# A nanobody against a bacterial cupin, step by step

The starting design was a 122-residue nanobody set against a bacterial cupin type-2 domain-containing protein. Whether a change strengthened or weakened binding was a computed prediction, as were all the structures, and none of it was measured.

Target: MPHPNKIDFSAIEWISPMPGVRFKRHVVGNKQLRLVEYSREFAEPDWCVKGHTGYVIDGELEIDFDGTPVLYNTGDAINIPAGEENRHKAKILSEKATVFLSEDV

Starting nanobody: QVQLVESGGGLVQAGGSLRLSCAASGLTISTYTVGWFRQAPGKEREFVAAIFRSGIIGYADSVKGRFTISRDNSKNTQYLQMNSLKPEDTAVYYCAATDGSGDWLDNSYPYWGQGTQVTVSS

Predicted starting complex, target first:
């Protein structure tokens, strides 16, 4: 029986909601923890205004902050505050990219 | 007050078709992201399709090529045409809407309909 403070992502099924993205998630209260895999096929359908705290486990992505592109690589942390002033779109530069995200919900 | 009302669910044989409707009031569907989610017993609610406020249409991999989303702005109603139905499509289907940026996560949507049952028999 796994300890309640450990999330074993290997025991969680992938959800593949759209081309180029799949994720596993765990929701506790108002927090959502996600393991996300992208491929280069991925295209954001709209500007995201959600906050994200996270870590690039593997790969290379570019996050466009309202016309200002910022490069992220393996080992970089992500700290995007929620709100329209931080609206962003991700583009995947590597063949695949894997990120861990913690999000308020 | 925003209200979303789904209709068109029912029992259908595998290979058959159904068209779901989501009639909206208190919002204008052409300026919102309006999407469809579904939930089978014992499973998480999952994204099916949406027309995003950007105008882009998105489909889950599991339904792409079989389902078509459309809308009639004069009736403030969005439709989900479901063709080539499989038993795996059996679920309660929900219409959901947001005036913010929508995506494929159910917790990005503050407005929900009551759901309509779709049952696909073998």
């Amino acid at each position: 029986m796994p300890h309640p403070n450990k999330i074993d992502f290997s025991a969680i099924e992938w959800i593949s909601p759209m081309p180029g993205v799949r994720f596993k998630r765990h929701v506790v209260g108002n927090k959502q923890l996600r393991l996300v895999e992208y491929s280069r096929e991925f295209a954001e359908p709209d500007w995201c205004v959600k906050g994200h705290t996270g870590y690039v486990i593997d790969g290379e992505l570019e996050i466009d902050f309202d016309g200002t592109p910022v490069l992220y690589n393996t080992g970089d942390a992500i700290n995007i505050p929620a709100g329209e002033e931080n609206r962003h779109k991700a583009k995947i530069l590597s063949e695949k990219a894997t990120v861990f995200l913690s999000e308020d919900v | 007050q925003v209200q979303l009302v789904e209709s068109g669910g029912g029992l259908v044989q595998a290979g058959g078709s159904l068209r779901l409707s989501c009639a909206a009031s208190g919002l204008t569907i052409s300026t919102y992201t309006v999407g469809w989610f579904r939930q089978a017993p014992g499973k998480e609610r999952e994204f099916v399709a949406a027309i995003f406020r950007s105008g882009i249409i998105g489909y889950a991999d599991s339904v792409k090529g079989r389902f078509t989303i459309s809308r009639d702005n004069s009736k403030n109603t969005q439709y989900l045409q479901m063709n080539s139905l499989k038993p795996e499509d059996t679920a309660v289907y929900y219409c959901a809407a947001t005036d913010g940026s929508g995506d494929w996560l159910d917790n990005s949507y503050p407005y929900w309909g009551q759901g309509t049952q779709v049952t696909v028999s073998s």

Both chains are numbered sequentially, without an antibody numbering scheme. The nanobody's CDR2 rested on target P45 and D46. Its CDR3 followed the target loop from D46 to K50 and reached the strands carrying F23, R25, Q32 and R34, with binder W104 nestled among hydrophobic side chains. From the framework, binder F47 lay against target P17 and M18, and binder E44 paired with target R25.

Each step altered the template, meaning the best design up to that point. Changed positions always belong to the binder.

## CDR3 on the strands, CDR2 on the loop

Step 1 changed L to D at position 105, and predicted affinity fell sharply relative to the template. The leucine had packed against target F23 and R34. Aspartate instead formed salt bridges with target R25 and K50 and a hydrogen bond to Q32, while binder S101 and N107 lost contacts. The new charge pairs apparently did not repay the lost packing and the disturbance nearby.

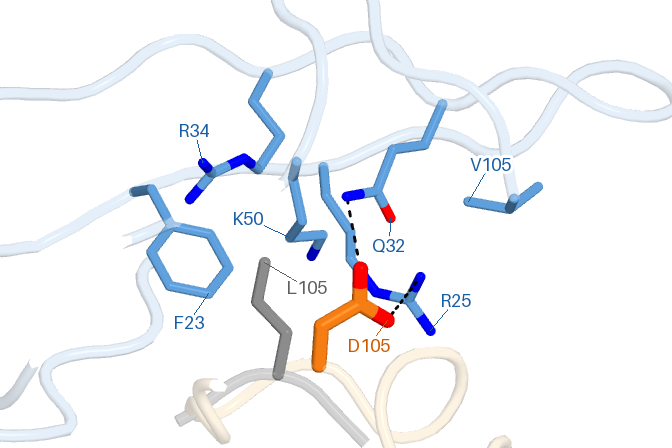
L to D at 105 near target F23, R25, R34 and K50, with the old side chain gray, the new one orange and target residues blue. Throughout, dashed lines are the polar contacts of just the one model drawn; some don't hold up in repeat predictions, and the text doesn't count them.

Step 2 changed S to D at position 54, Y to D at 59 and S to G at 108. The variant was predicted to bind far less strongly than the template, and it had no reliable pose. S54 had hydrogen-bonded to the target's P45 backbone and S108 to its K50, while Y59 only grazed the target. An aspartate beside target D46 may have been repelled, but the three effects could not be separated.

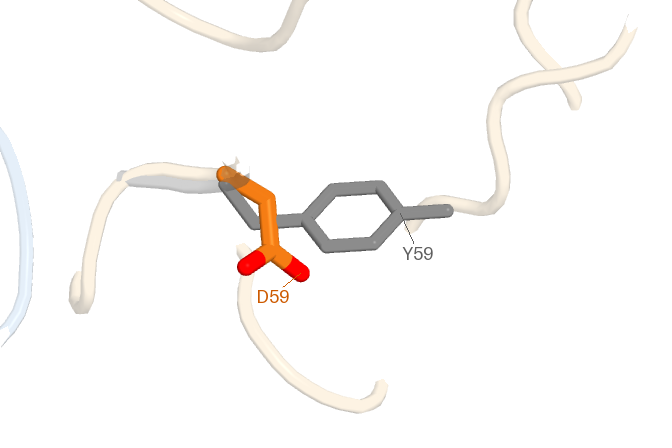
Y to D at 59, overlaid on the template's pose, with no target residue close enough to draw.

Step 3 changed L to F at position 105, D to S at 106 and N to V at 107. This yielded a much weaker predicted grip and no settled placement. Serine could not keep D106's salt bridge with target R25, nor valine N107's side-chain hydrogen bonding at Q32, so the loop may have lost too much polar support.

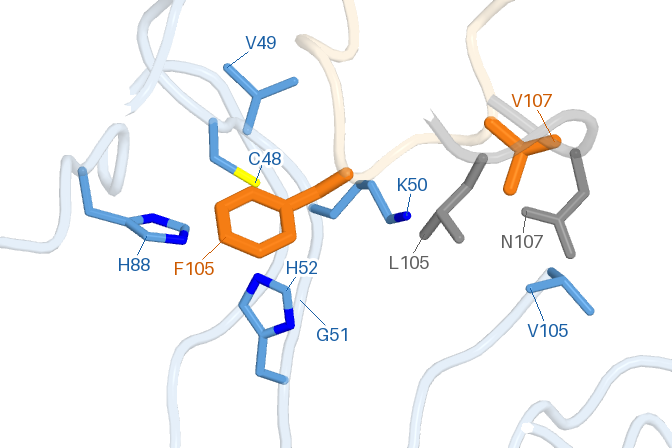
L to F at 105 and N to V at 107, overlaid on the template's pose near target K50, H52 and H88.

Step 4 changed F to Y at position 52, G to L at 58 and L to K at 105. Computed affinity dropped steeply. The original residues had respectively packed on target P45, brushed M18, and leaned on F23 and R34. With no dependable model of the new complex, no single change could be blamed.

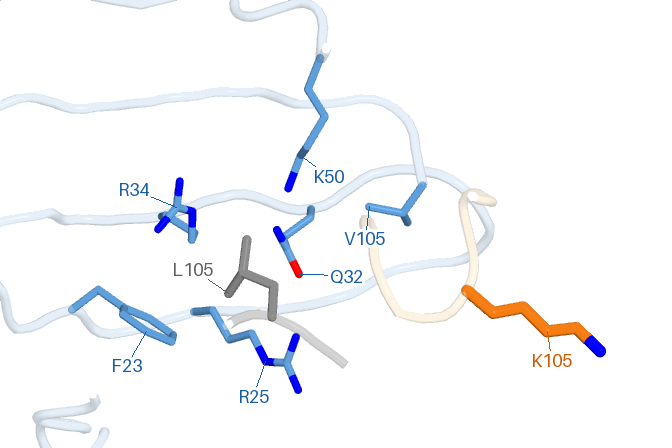
L to K at 105, overlaid on the template's pose near target F23, R25, R34 and K50.

Step 5 changed R to Y at position 53, S to G at 54 and N to E at 107. The variant seemed, by prediction, to bind far more weakly, and its position was uncertain. It gave up the charge that paired with target D46, the hydroxyl beside the P45 backbone and the amide that met Q32. Any of these losses could have mattered.

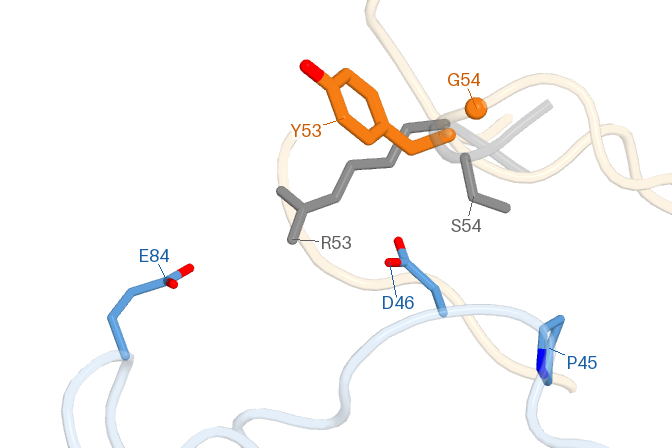
R to Y at 53 and S to G at 54, overlaid on the template's pose near target P45 and D46.

## The length of CDR3

Step 6 changed T to V at position 98, L to V at 105 and Y to E at 109. The result was a much looser predicted hold, without a trustworthy pose. Only L105 had been in steady contact, and the shorter valine may have fallen short of target F23 and R34. The other changes could have altered the shape of CDR3.

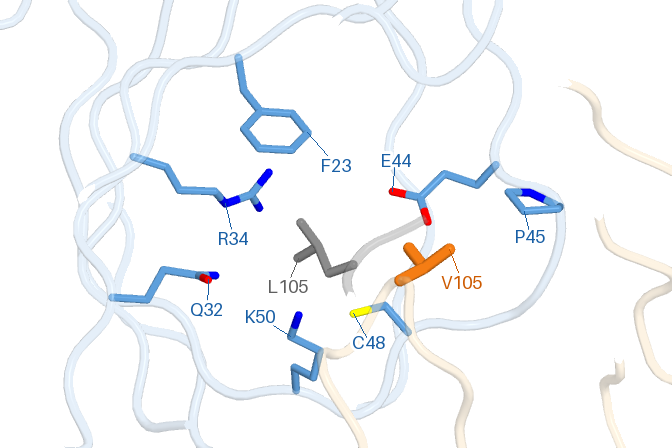
L to V at 105, overlaid on the template's pose near target F23, Q32 and R34.

Step 7 changed S to E at position 101, and predicted affinity fell a long way. Serine had sat against target D46 and hydrogen-bonded to the backbone of W47 and V49. The variant could not be placed with confidence, suggesting that this close fit had little room for a larger side chain, particularly an acidic one.

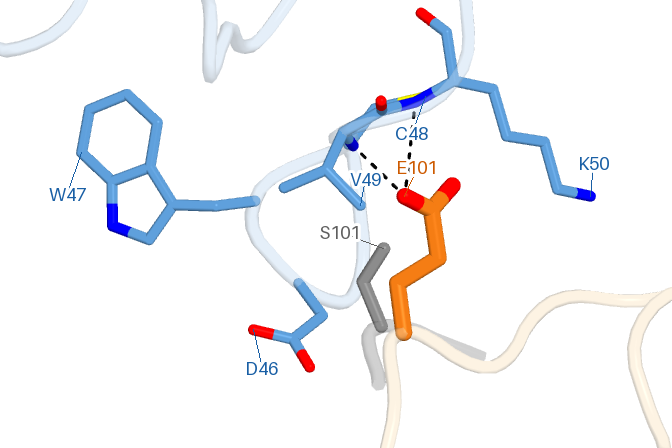
S to E at 101, beside the target loop from D46 to K50.

Step 8 changed L to K at position 105 and N to M at 107. The variant was predicted to bind more strongly and became the template. The pose shifted. Leaving leucine's spot on target F23, K105 formed a salt bridge with target E44, packed on C48 and made a backbone hydrogen bond to R34. Position 107 left target Q32 and V105, and its methionine settled on P17.

Binder F47 also gained target P19, although binder E44 lost its salt bridge and binder D61 came near the like-charged target E41. Lysine at 105 had also appeared in step 4, so its value seemed to depend on the accompanying changes.

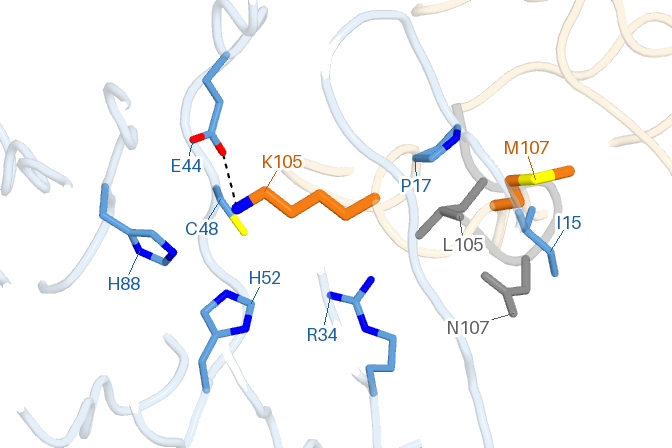
L to K at 105 and N to M at 107 near target P17, R34, E44 and C48, with the old binder overlaid on the new pose.

## Around target P45 and P19

Step 9 changed S to M at position 54, I to N at 56 and G to L at 102. This gave a far weaker computed grip and no convincing pose. Methionine lacked serine's hydroxyl for the target's P45 backbone, and asparagine was a polar substitute for isoleucine against that proline's ring. Leucine also added bulk where glycine had skimmed target W47, C48 and K50.

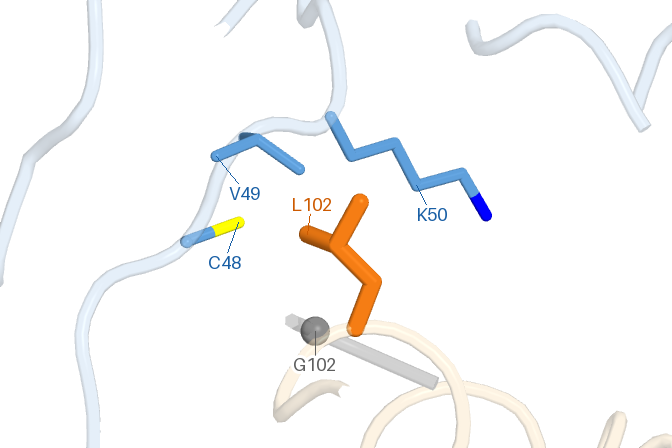
G to L at 102, beside target C48, V49 and K50.

Step 10 changed F to Y at position 52. Predicted affinity rose, and the change was carried forward. The ring still packed on target P45, as aromatic rings often do on proline, but no longer on M18. Binder F47 gained a backbone hydrogen bond with target S16 and binder E44 met target I15, while W104 lost target P17 and F42. The new hydroxyl had no evident partner, so the benefit may have come from a small reseating of the binder.

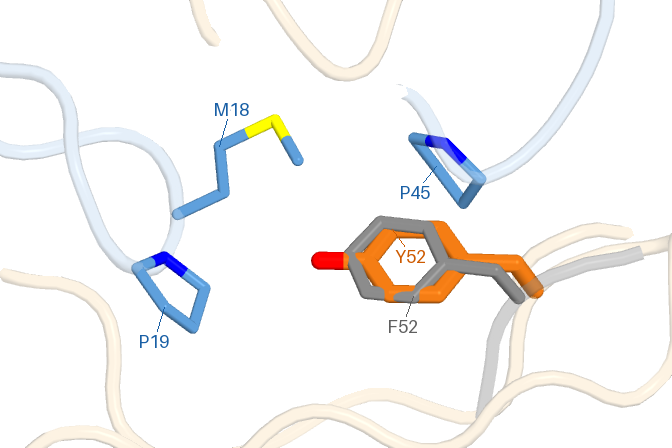
F to Y at 52, near target M18, P19 and P45.

Step 11 changed Y to F at position 59. The variant was expected to bind about as strongly as the template, which kept its tyrosine. Either ring only grazed target P19, so the hydroxyl probably contributed little.

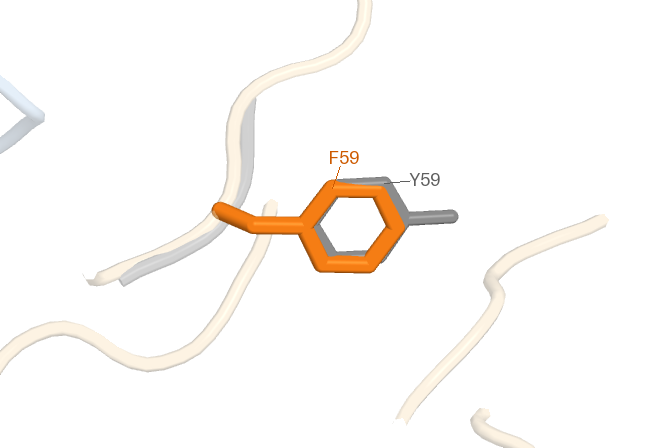
Y to F at 59, with no target residue close enough to draw.

Step 12 changed Y to R at position 52 and I to H at 56. The modelled grip was much less firm, and no clear pose emerged. Both original side chains had packed on target P45, and their more polar replacements probably made a poorer seat for it.

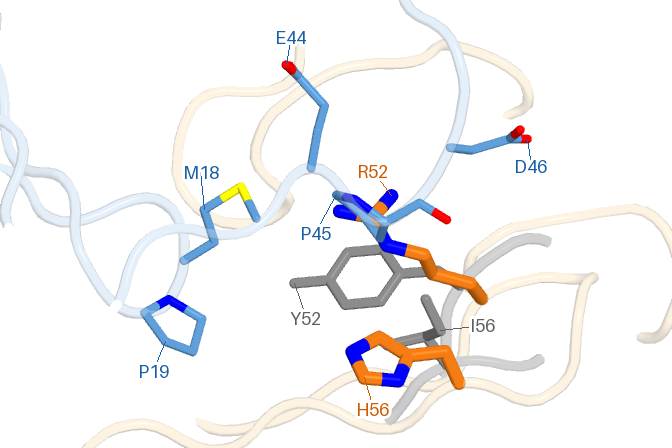
Y to R at 52 and I to H at 56, overlaid on the template's pose near target M18, P45 and D46.

Step 13 changed R to E at position 53, and predicted affinity dropped heavily. A salt bridge with target D46 became a meeting of two negative charges, the likeliest cause. Binder S54 also lost its packing on D46, and F47 its hydrogen bond with target S16.

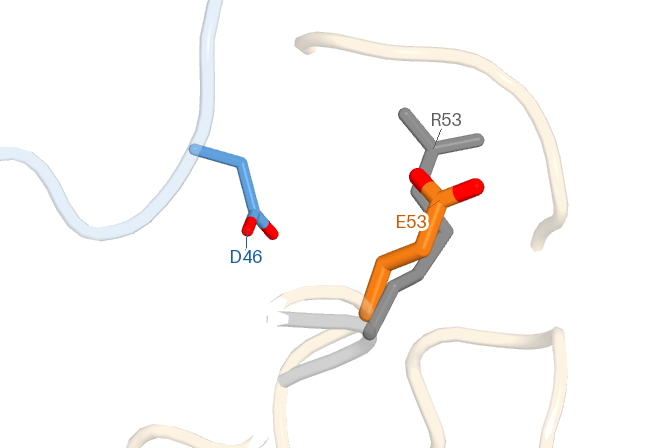
R to E at 53, beside target D46.

Step 14 changed G to E at position 58. The variant was predicted to bind much less strongly. Glycine had just brushed target P19, whereas glutamate found no steady partner. The pose shifted, and binder E44 left target E13 and I15. A charge may have been hard to accommodate beside the nonpolar proline.

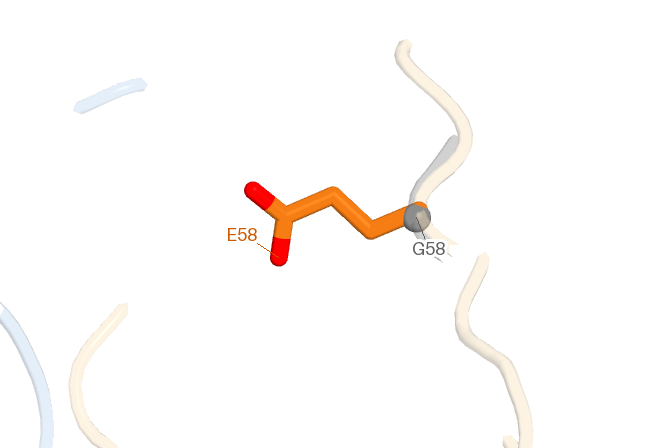
G to E at 58, with the old binder overlaid on the new pose and no target residue close enough to draw.

## Both loops at target D46 to K50

Step 15 changed I to R at position 56, K to V at 105 and D to E at 106. This produced a far looser predicted hold, with no reliable placement. It removed the isoleucine on target P45 and the lysine paired with target E44. It also lengthened an aspartate that by then bonded with target R25, Q32 and K50 and already lay near the acidic E103. Each was a plausible cost.

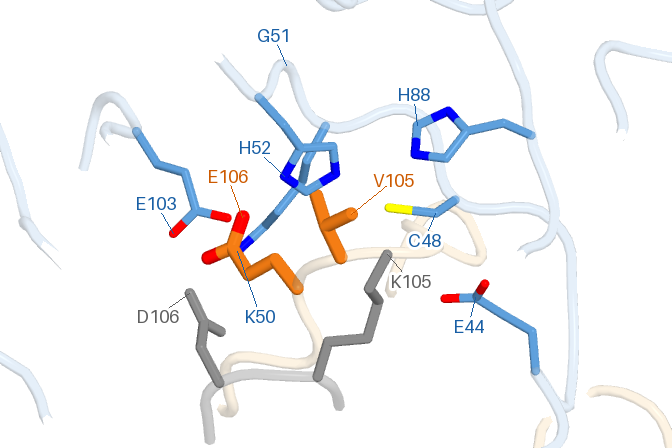
K to V at 105 and D to E at 106, overlaid on the template's pose near target E44, K50 and E103.

Step 16 changed T to S at position 33, R to K at 53 and G to L at 58. Computed affinity rose, and all three entered the template. Position 33, in CDR1, made no steady contact before or after. K53 stayed positive but only brushed target D46, so that salt bridge was evidently dispensable here. L58 packed on target P19, and binder M107 gained target F23. Binder S101 lost its hydrogen bond to target W47 and gained a backbone one with V49.

The added hydrophobic packing was a plausible source of the gain, though no change was isolated. The template now held all three changes from step 4, which had fared badly without M107, S33 and K53.

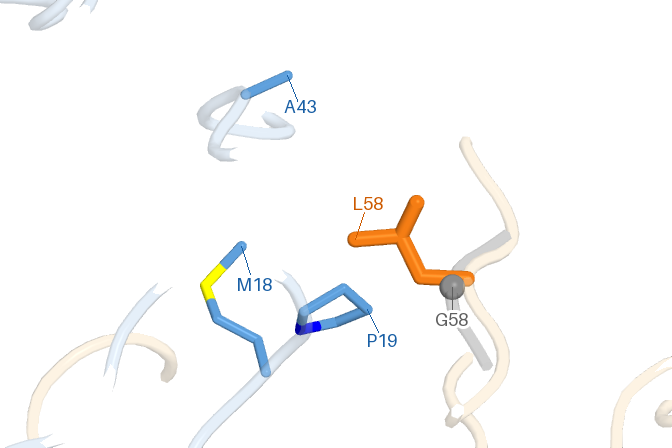
G to L at 58, near target M18, P19 and A43.

Step 17 changed Y to N at position 52 and S to T at 101. The variant was expected to bind far more weakly, and its pose was unresolved. Asparagine removed the ring on target P45, while threonine added a branch where serine fitted closely against V49. Either could have been responsible.

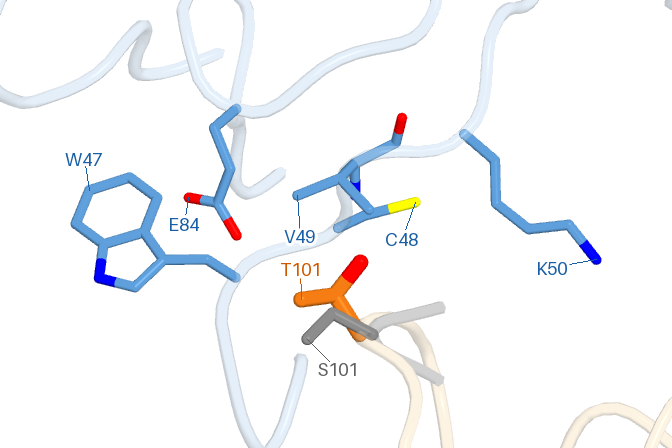
S to T at 101, overlaid on the template's pose near target W47, V49 and K50.

Step 18 changed G to Y at position 102, which loosened the predicted grip. Tyrosine packed on target V49 and K50, where glycine had made only glancing contact. However, binder D103 and D106 both lost their salt bridges with K50, and M107 lost target F23. The ring seemed to displace more useful interactions than it added.

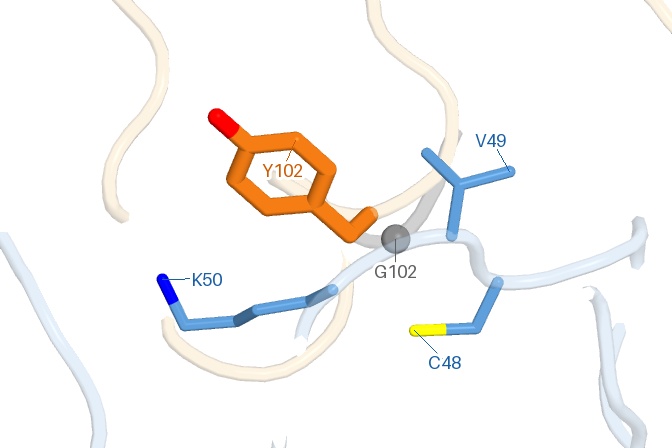
G to Y at 102, beside target C48, V49 and K50.

## The whole interface

The best design came from step 16 and carried S33, Y52, K53, L58, K105 and M107. It was predicted to bind far better than the start, with a confidently modelled interface.

Final nanobody: QVQLVESGGGLVQAGGSLRLSCAASGLTISTYSVGWFRQAPGKEREFVAAIYKSGIILYADSVKGRFTISRDNSKNTQYLQMNSLKPEDTAVYYCAATDGSGDWKDMSYPYWGQGTQVTVSS

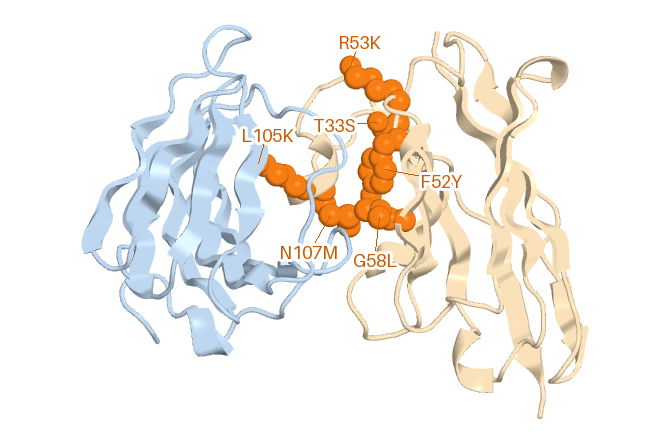
The final complex, with the target pale blue, the binder pale orange and side chains that differ from the start as orange spheres.

The predictions favor nonpolar cover for this target's prolines: binder Y52 and I56 on P45, L58 and F47 at P19, and M107 across I15, P17 and F23. Binder W104, never varied, lay against target M18 and the stretch from E44 to W47. Charges are best matched locally, with K105, accompanied by M107, facing target E44, D103 and D106 sharing target K50, and a positive residue at 53 near target D46.

Along the target loop from P45 to K50, the predictions favor small residues: serines at 54 and 101 for backbone hydrogen bonds, and glycine at 102. They argue against acids at binder positions 53, 58, 101 and 105, against polar replacements for the pair packed on P45, and against bulk that disrupts the salt bridges to K50.